User: The target is a DUF5666 domain-containing protein from Pseudomonadota.

Target sequence: MSLRSTAILVAALAIAAGTATAWAHHGWSWAEAEQMQLRGVVKQVQIAPPHPWLDVQTADDGLWRVELGNPSQTQRAGFVEGSAKPGDAVVATGNRSQDRAEKRMKAVQISVGGKTYDIYPERIRR

Starting antibody Fv, numbered sequentially along each chain: VH: QVQLQQSGAELVKPGASVKISCKASGYTFTYHEMNWVKQRPGKGLEWIGQINPGDGETNYNGKFKGKATLTADKSSSTAYMQFSSLTSEDSAVYFCARSYDDDDPFFDYWGQGTTLTVSS VL: DIQMTQTTSSLSASLGDRVSISCRASQDIDNQLNWYQQKPDGTVKLLIHYASYLHSGVPSRFSGSGFGTDYSLTITNLEQEDIATYFCQQSKEEPVTFGAGTKLEIK

This is the structural model for those sequences.
Amino acid sequence: MSLRSTAILVAALAIAAGTATAWAHHGWSWAEAEQMQLRGVVKQVQIAPPHPWLDVQTADDGLWRVELGNPSQTQRAGFVEGSAKPGDAVVATGNRSQDRAEKRMKAVQISVGGKTYDIYPERIRR
Amino acid sequence: QVQLQQSGAELVKPGASVKISCKASGYTFTYHEMNWVKQRPGKGLEWIGQINPGDGETNYNGKFKGKATLTADKSSSTAYMQFSSLTSEDSAVYFCARSYDDDDPFFDYWGQGTTLTVSS
Amino acid sequence: DIQMTQTTSSLSASLGDRVSISCRASQDIDNQLNWYQQKPDGTVKLLIHYASYLHSGVPSRFSGSGFGTDYSLTITNLEQEDIATYFCQQSKEEPVTFGAGTKLEIK
């Protein structure tokens, strides 16, 4: 009784309150507020602090560094070693650097290897 | 060569106001949040709050709301912390410190500290 | 607020020694634990972030370990320049909070 209802409500409230990764509420100081979508092929993946990342080769816009969340955030989204490999097609949604000469973005969502990973669920524009 | 240069020591009377500055160089000022930290002997280090210099948004430790006011001037790459209604409890060394990133907010560079003495 | 506890307030050691400084959080901080060094002149520098990752330019004789609530900083081959106070800090949630510090002296 309390477990079925309370756990669901607590989990939903905790996820909503746990979105109190308060840091994510403010966006990222170096990134634009407008979200964009990036498509390409994974060239390299690194799962390490301070942020896991992918290098993504686009067809006509060069090589981009796609940063995920910190290790805890990224793992919570289910993205782990082996989730992406060089050669995989990838779609990343996120916020690019304000320095337009820098091909770098903070991903809020990535789709790769047939799976979609919500890195910052609260930030995903629907 | 990231550098945070703070203003000099202050000696003030109870009830006064003071404004401490932190001039940043060696990086894009608006790309990193600036933090302020209080250090008193026996009380350790206390985070006061942070400011996003790009848009001026602030986030305070509840203990310091109404006591400290954080501002930033983009044109001079300078962050400020102002105290009002000073008491002897405000005597401390105050640091500015830069956050590495918004979701990895360890402080990768620190100012040299500013000593504030509140004495009647 | 998450409380950070450094039980040892001061520590004496000899040059060349290995020392460890403990830090405990009042709740799981998911390795979002940072170490800072404050020299006697008051200057503060980052040593380690995310529990065990050495900041750029920090000598390899510094290392960090731990998980959950229990963390430590280890210094091997202690040198004169390591005379300092060492603070842990959690950065998992606001307000970010610090341990009270451990002062390291050379005897």

Advisor: Every structure and outcome here comes from computed predictions of the interface, not from measured affinities.

User: What does VL Y50H do?

Advisor: It is predicted to be tolerated, with no clear gain, so the parent stays. In CDR-L2, the tyrosine lies against target P49 and P71 and hydrogen-bonds to target S72. The smaller histidine keeps only the P71 contact, suggesting that the others are dispensable here.

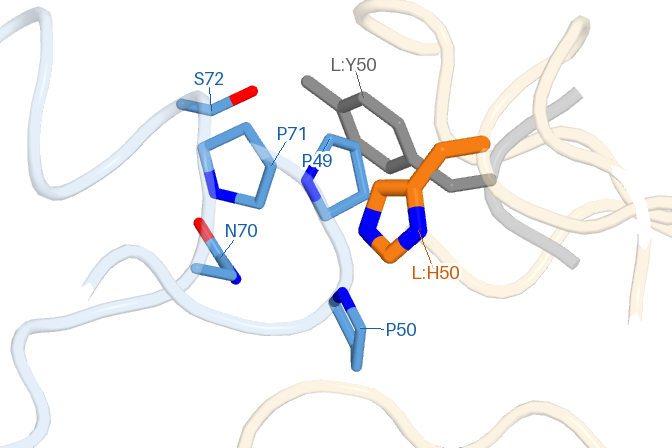
VL Y50H near target P49, P71 and S72, with the old side chain gray, the new one orange and target residues blue. The close-ups each come from a single predicted structure, whose polar contacts are dashed; the text goes by what most predictions agree on, which may be fewer bonds.

User: And VH P105R, in CDR-H3?

Advisor: This mutant scores about level with the parent and is not kept. Neither proline nor arginine makes a lasting target contact, which may explain the indifference.

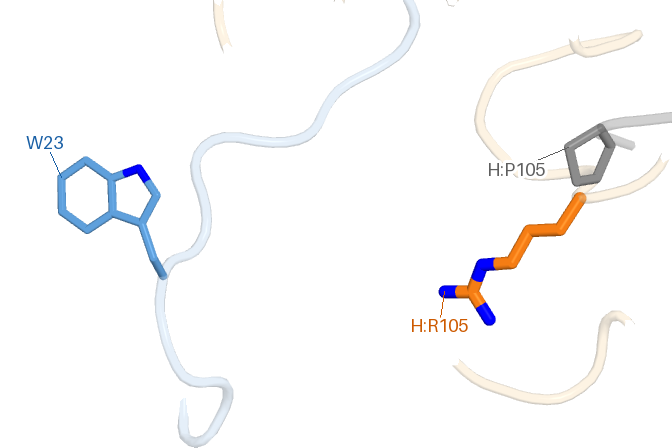
VH P105R beside target W23.

User: What about VH E33A with VL K92E?

Advisor: The pair is expected to enhance affinity and becomes the parent. In CDR-L3, VL K92 has no stable partner, whereas glutamate forms a salt bridge with target R76. VL Q32 also gains a hydrogen bond to target S72. VH position 33 only grazes target S29 either way, so the charge reversal is the likelier cause, though neither change is tested alone.

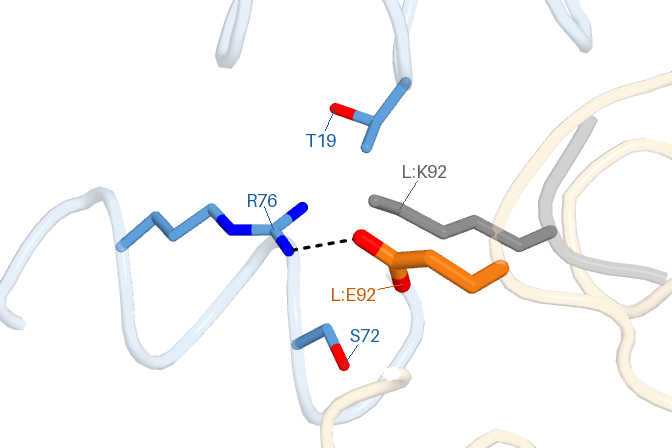
VL K92E with target S72 and R76.

User: How does VH D103L fare?

Advisor: It scores below the parent and is dropped. This CDR-H3 aspartate pairs with target K106, hydrogen-bonds to target Y120 and, through its backbone, to target N70. Leucine instead rests against target W28, Y120 and R123 in a shifted pose. Hydrophobic contact appears a poor substitute for those polar bonds.

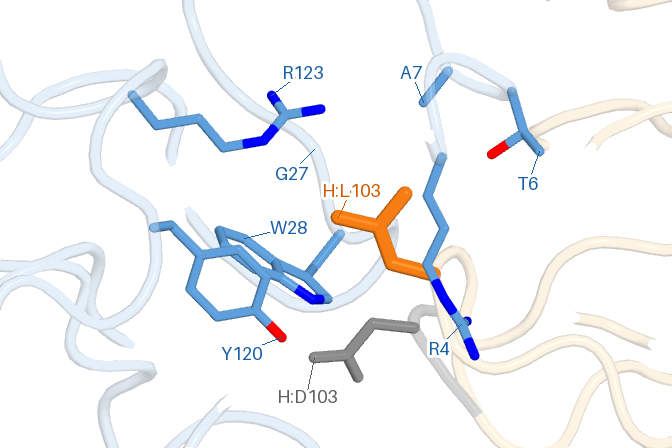
VH D103L among target W28, Y120 and R123.

User: What happens with VH D101M?

Advisor: It is predicted to be severely damaging, so the parent stands. The aspartate hydrogen-bonds to target W30 and forms a salt bridge with target K106, despite the nearby negative charge of target E67. With methionine, the antibody cannot be placed reliably, suggesting that the carboxylate's bonds outweigh any repulsion.

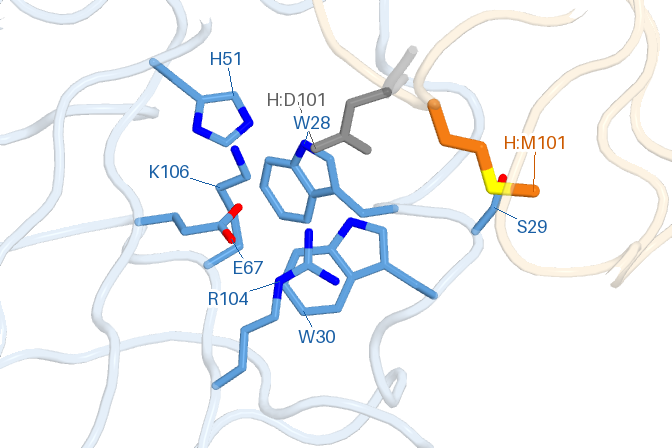
VH D101M laid onto the parent's pose, near target W30, E67 and K106.

User: And VH D103M together with VH P105R?

Advisor: This mutant scores far below the parent and is discarded. Methionine trades the aspartate's polar bonds for contact with target W28 and Y120, the pose moves, and VL Y50 leaves target P49. The arginine again finds no partner. Its earlier neutrality points toward the methionine, although the changes may act together.

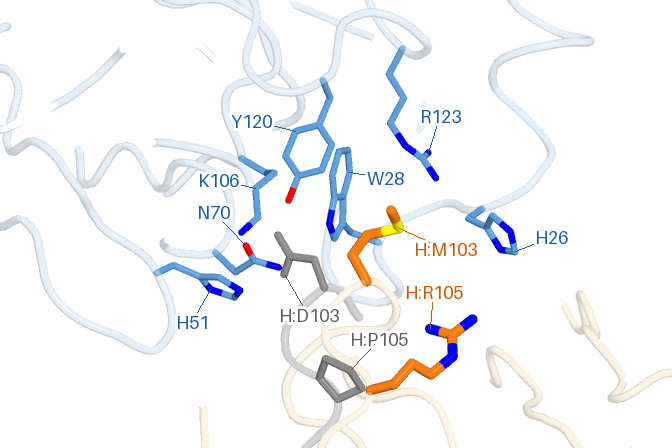
VH D103M and P105R with target W28, N70, K106 and Y120.

User: What does VL Q32M do, in CDR-L1?

Advisor: It is predicted to be advantageous and is carried forward. Glutamine hydrogen-bonds to target N70 and S72, while methionine nestles against the same residues. VH D103 also gains contact with target H51 and a hydrogen bond to the target N70 backbone. A flexible nonpolar side chain may simply fit this surface better.

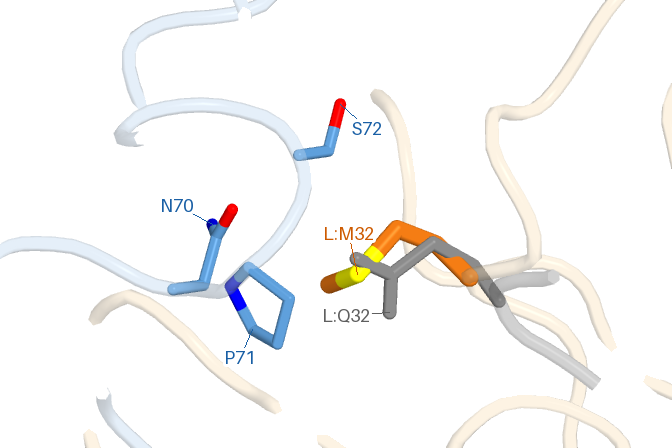
VL Q32M against target N70, P71 and S72.

User: What about VH Y31F, Y100R and D103T with VL S91G?

Advisor: Together they are expected to reduce affinity, and none is kept. VH F31 preserves the ring contacts with target W30 and Q98, but VH R100 only skims target P50 and H51, where tyrosine sits closely. VH T103 still hydrogen-bonds to target Y120 but cannot form the salt bridge to target K106. VL G91 loses a faint touch on target W23, and the pose shifts. No single change can be blamed.

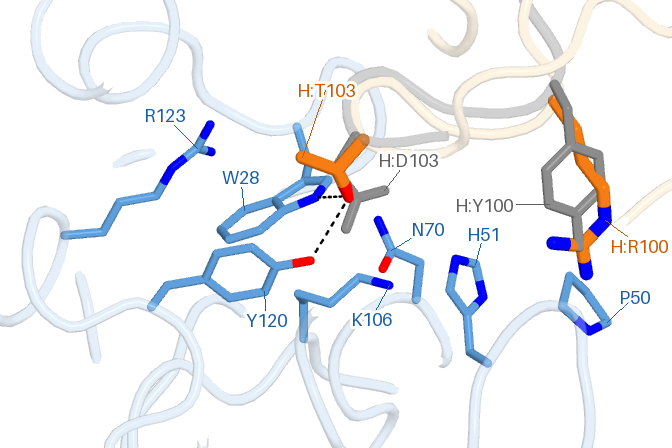
VH D103T and Y100R near target W28, P50, H51 and Y120.

User: And VH D104N?

Advisor: It scores below the parent and is set aside. Aspartate lies against target H51 and N70, whereas asparagine contacts target P50 and hydrogen-bonds to its backbone. The cost may be indirect, since VH D101 loses its bond to target W30 and VH Y100 its contact with target H51.

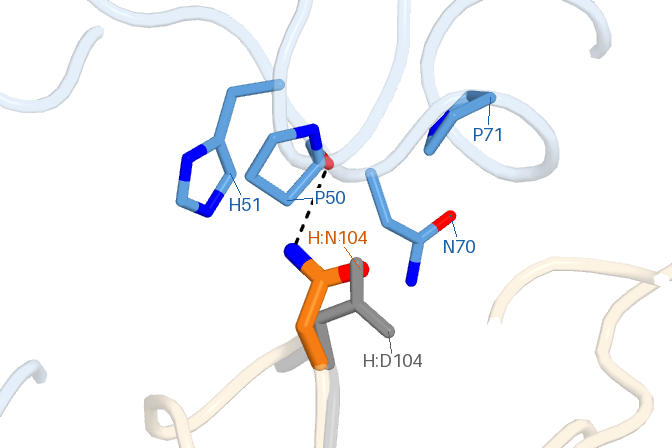
VH D104N with target P50, H51 and N70.

User: What about VH H32R, D55R, D101E and D104N together?

Advisor: This combination scores above the parent and replaces it. In CDR-H2, VH R55 hydrogen-bonds to the backbone of target W28 and A31, where aspartate has no regular contact. The longer VH E101 keeps the bonds to target W30 and K106 and leans on target W28 instead of H51. VH N104 again bonds to the target P50 backbone, while VH position 32 still only brushes target S29. Since D104N alone is unfavorable, its companions probably offset or alter its effect.

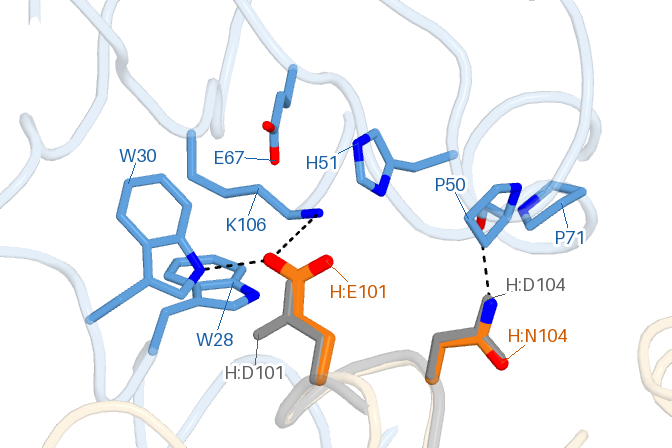
VH D101E and D104N among target W28, W30, P50 and K106.

User: How do VH R32A and P105G with VL D30G and E92K fare?

Advisor: They are expected to reduce affinity sharply and are rejected. No reliable pose emerges. In the parent, VL D30 and E92 hydrogen-bond to target S72, and VL E92 pairs with target R76, which lysine could repel. VH P105 rests on target W23, while VH R32 is marginal. The glycines may also loosen their loops, but these effects cannot be separated.

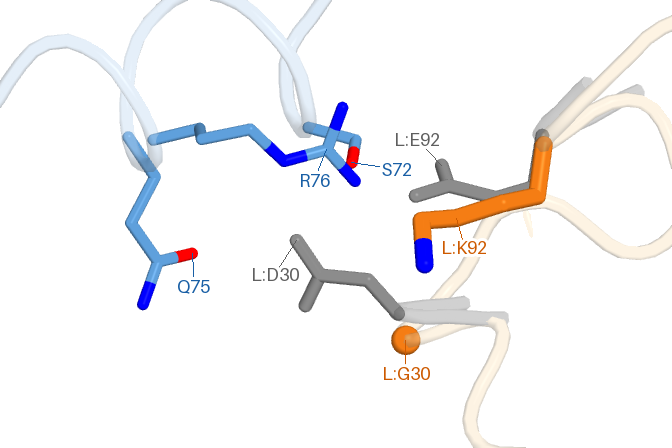
VL E92K and D30G laid onto the parent's pose, beside target S72, Q75 and R76.

User: And VH D103G with VL E94K?

Advisor: The pair is predicted to be strongly damaging, leaving the parent in place. Glycine keeps the backbone bond to target N70 but has no side chain for target W28, K106 or Y120, and VH E101 loses its hold on target W28 and W30. VL K94 retains contact with target W23 but not A22. The missing aspartate is a plausible main cause.

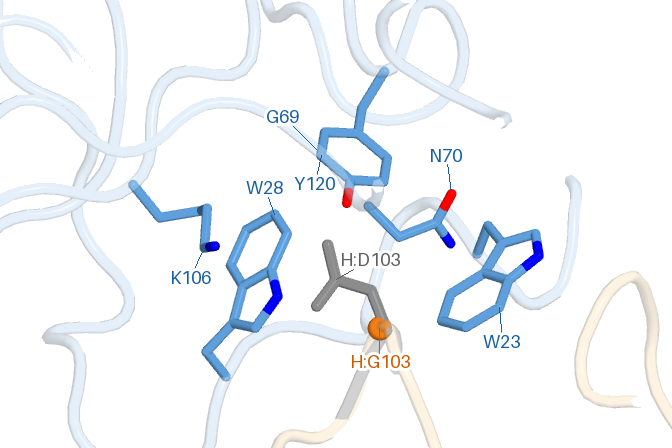
VH D103G near target W28, N70, K106 and Y120.

User: What does VH P105F do?

Advisor: It is expected to enhance affinity and joins the parent. The contacts do not explain why: proline touches target W23, phenylalanine has no consistent partner, and VH D103 even loses interactions, including its salt bridge with target K106.

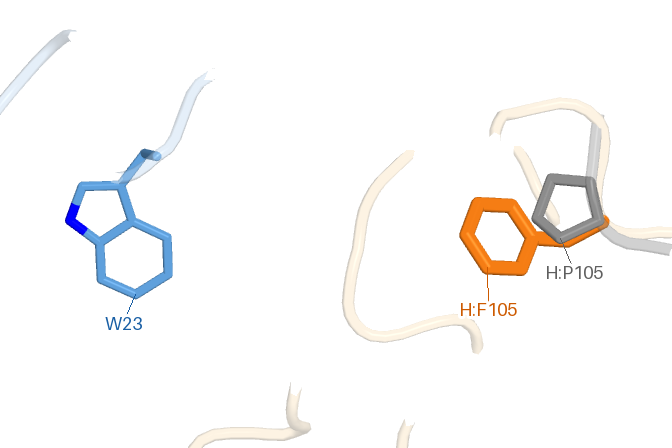
VH P105F beside target W23.

User: What about VH N59D with VH D103V?

Advisor: This mutant scores far below the parent and is not adopted. Valine is only loosely near target W28, N70 and Y120, to which the aspartate hydrogen-bonds. VH position 59 stays at the fringe, by target H26. With the salt bridge already absent, the result suggests that the aspartate's hydrogen bonds matter in themselves.

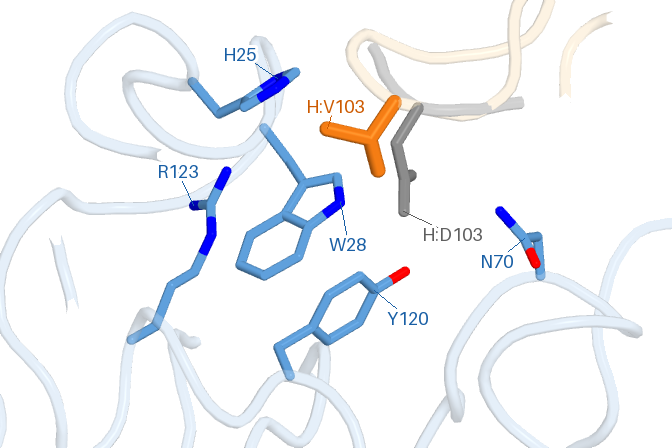
VH D103V with target W28, N70 and Y120.

User: And VH Y31D, E57I, N59T and Y100F?

Advisor: The set is predicted to be highly damaging and is dropped. It yields no trustworthy pose. In the parent, VH Y31 lies against target W30 and Q98, VH E57 meets target H26, VH N59 is peripheral, and VH Y100 hydrogen-bonds to target H51. Losing the ring at VH 31 or the hydroxyl at VH 100 could each contribute.

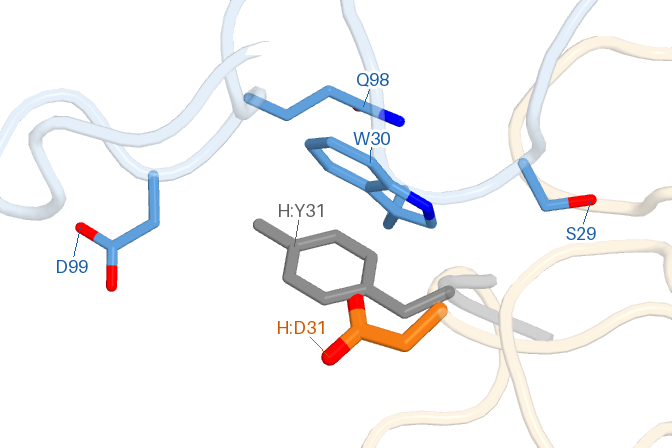
VH Y31D laid onto the parent's pose, near target W30, Q98 and D99.

User: How about VL Y50P with VL Y53T?

Advisor: These changes are expected to reduce affinity greatly, so the parent is retained. Both tyrosines cover target P49, and VL Y50 also reaches target P71. Their smaller replacements hardly reach P49, the pose shifts, and VL H49 parts from target P50. Aromatic rings suit proline surfaces, so their removal probably matters, though proline may also distort CDR-L2.

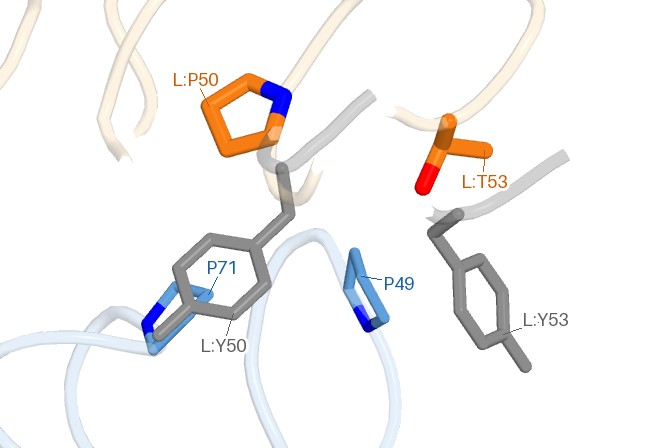
VL Y50P and Y53T with target P49 and P71.

User: Which design comes out best overall?

Advisor: The one carrying VH H32R, E33A, D55R, D101E, D104N and P105F with VL Q32M and K92E. It scores far above the start, with a confidently predicted interface.

Final sequence: VH: QVQLQQSGAELVKPGASVKISCKASGYTFTYRAMNWVKQRPGKGLEWIGQINPGRGETNYNGKFKGKATLTADKSSSTAYMQFSSLTSEDSAVYFCARSYEDDNFFFDYWGQGTTLTVSS VL: DIQMTQTTSSLSASLGDRVSISCRASQDIDNMLNWYQQKPDGTVKLLIHYASYLHSGVPSRFSGSGFGTDYSLTITNLEQEDIATYFCQQSEEEPVTFGAGTKLEIK

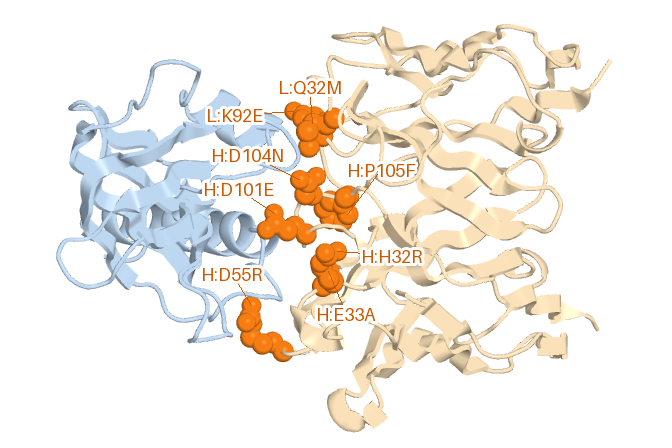
The final complex, with the target pale blue, the binder pale orange and side chains that differ from the start as orange spheres.

User: What does this target want from a binder?

Advisor: The predictions favor an acidic CDR-H3 core: a carboxylate at VH 101 for target W30 and K106, VH D102 for target S29, and VH D103 for target W28 and Y120. Around it they favor aromatic rings, with VH Y31 on target W30, VH Y100 and F106 on target P50, and VL Y50 and Y53 on target P49. Methionine suits VL 32, against target N70 to S72. VL E92 facing target R76 and VH R55 reaching the target backbone also look useful, though both arrive with other changes.

The predictions argue against replacing VH D103, since every mutant that does so scores lower. They also disfavor removing the charge at VH 101 or stripping both CDR-L2 rings.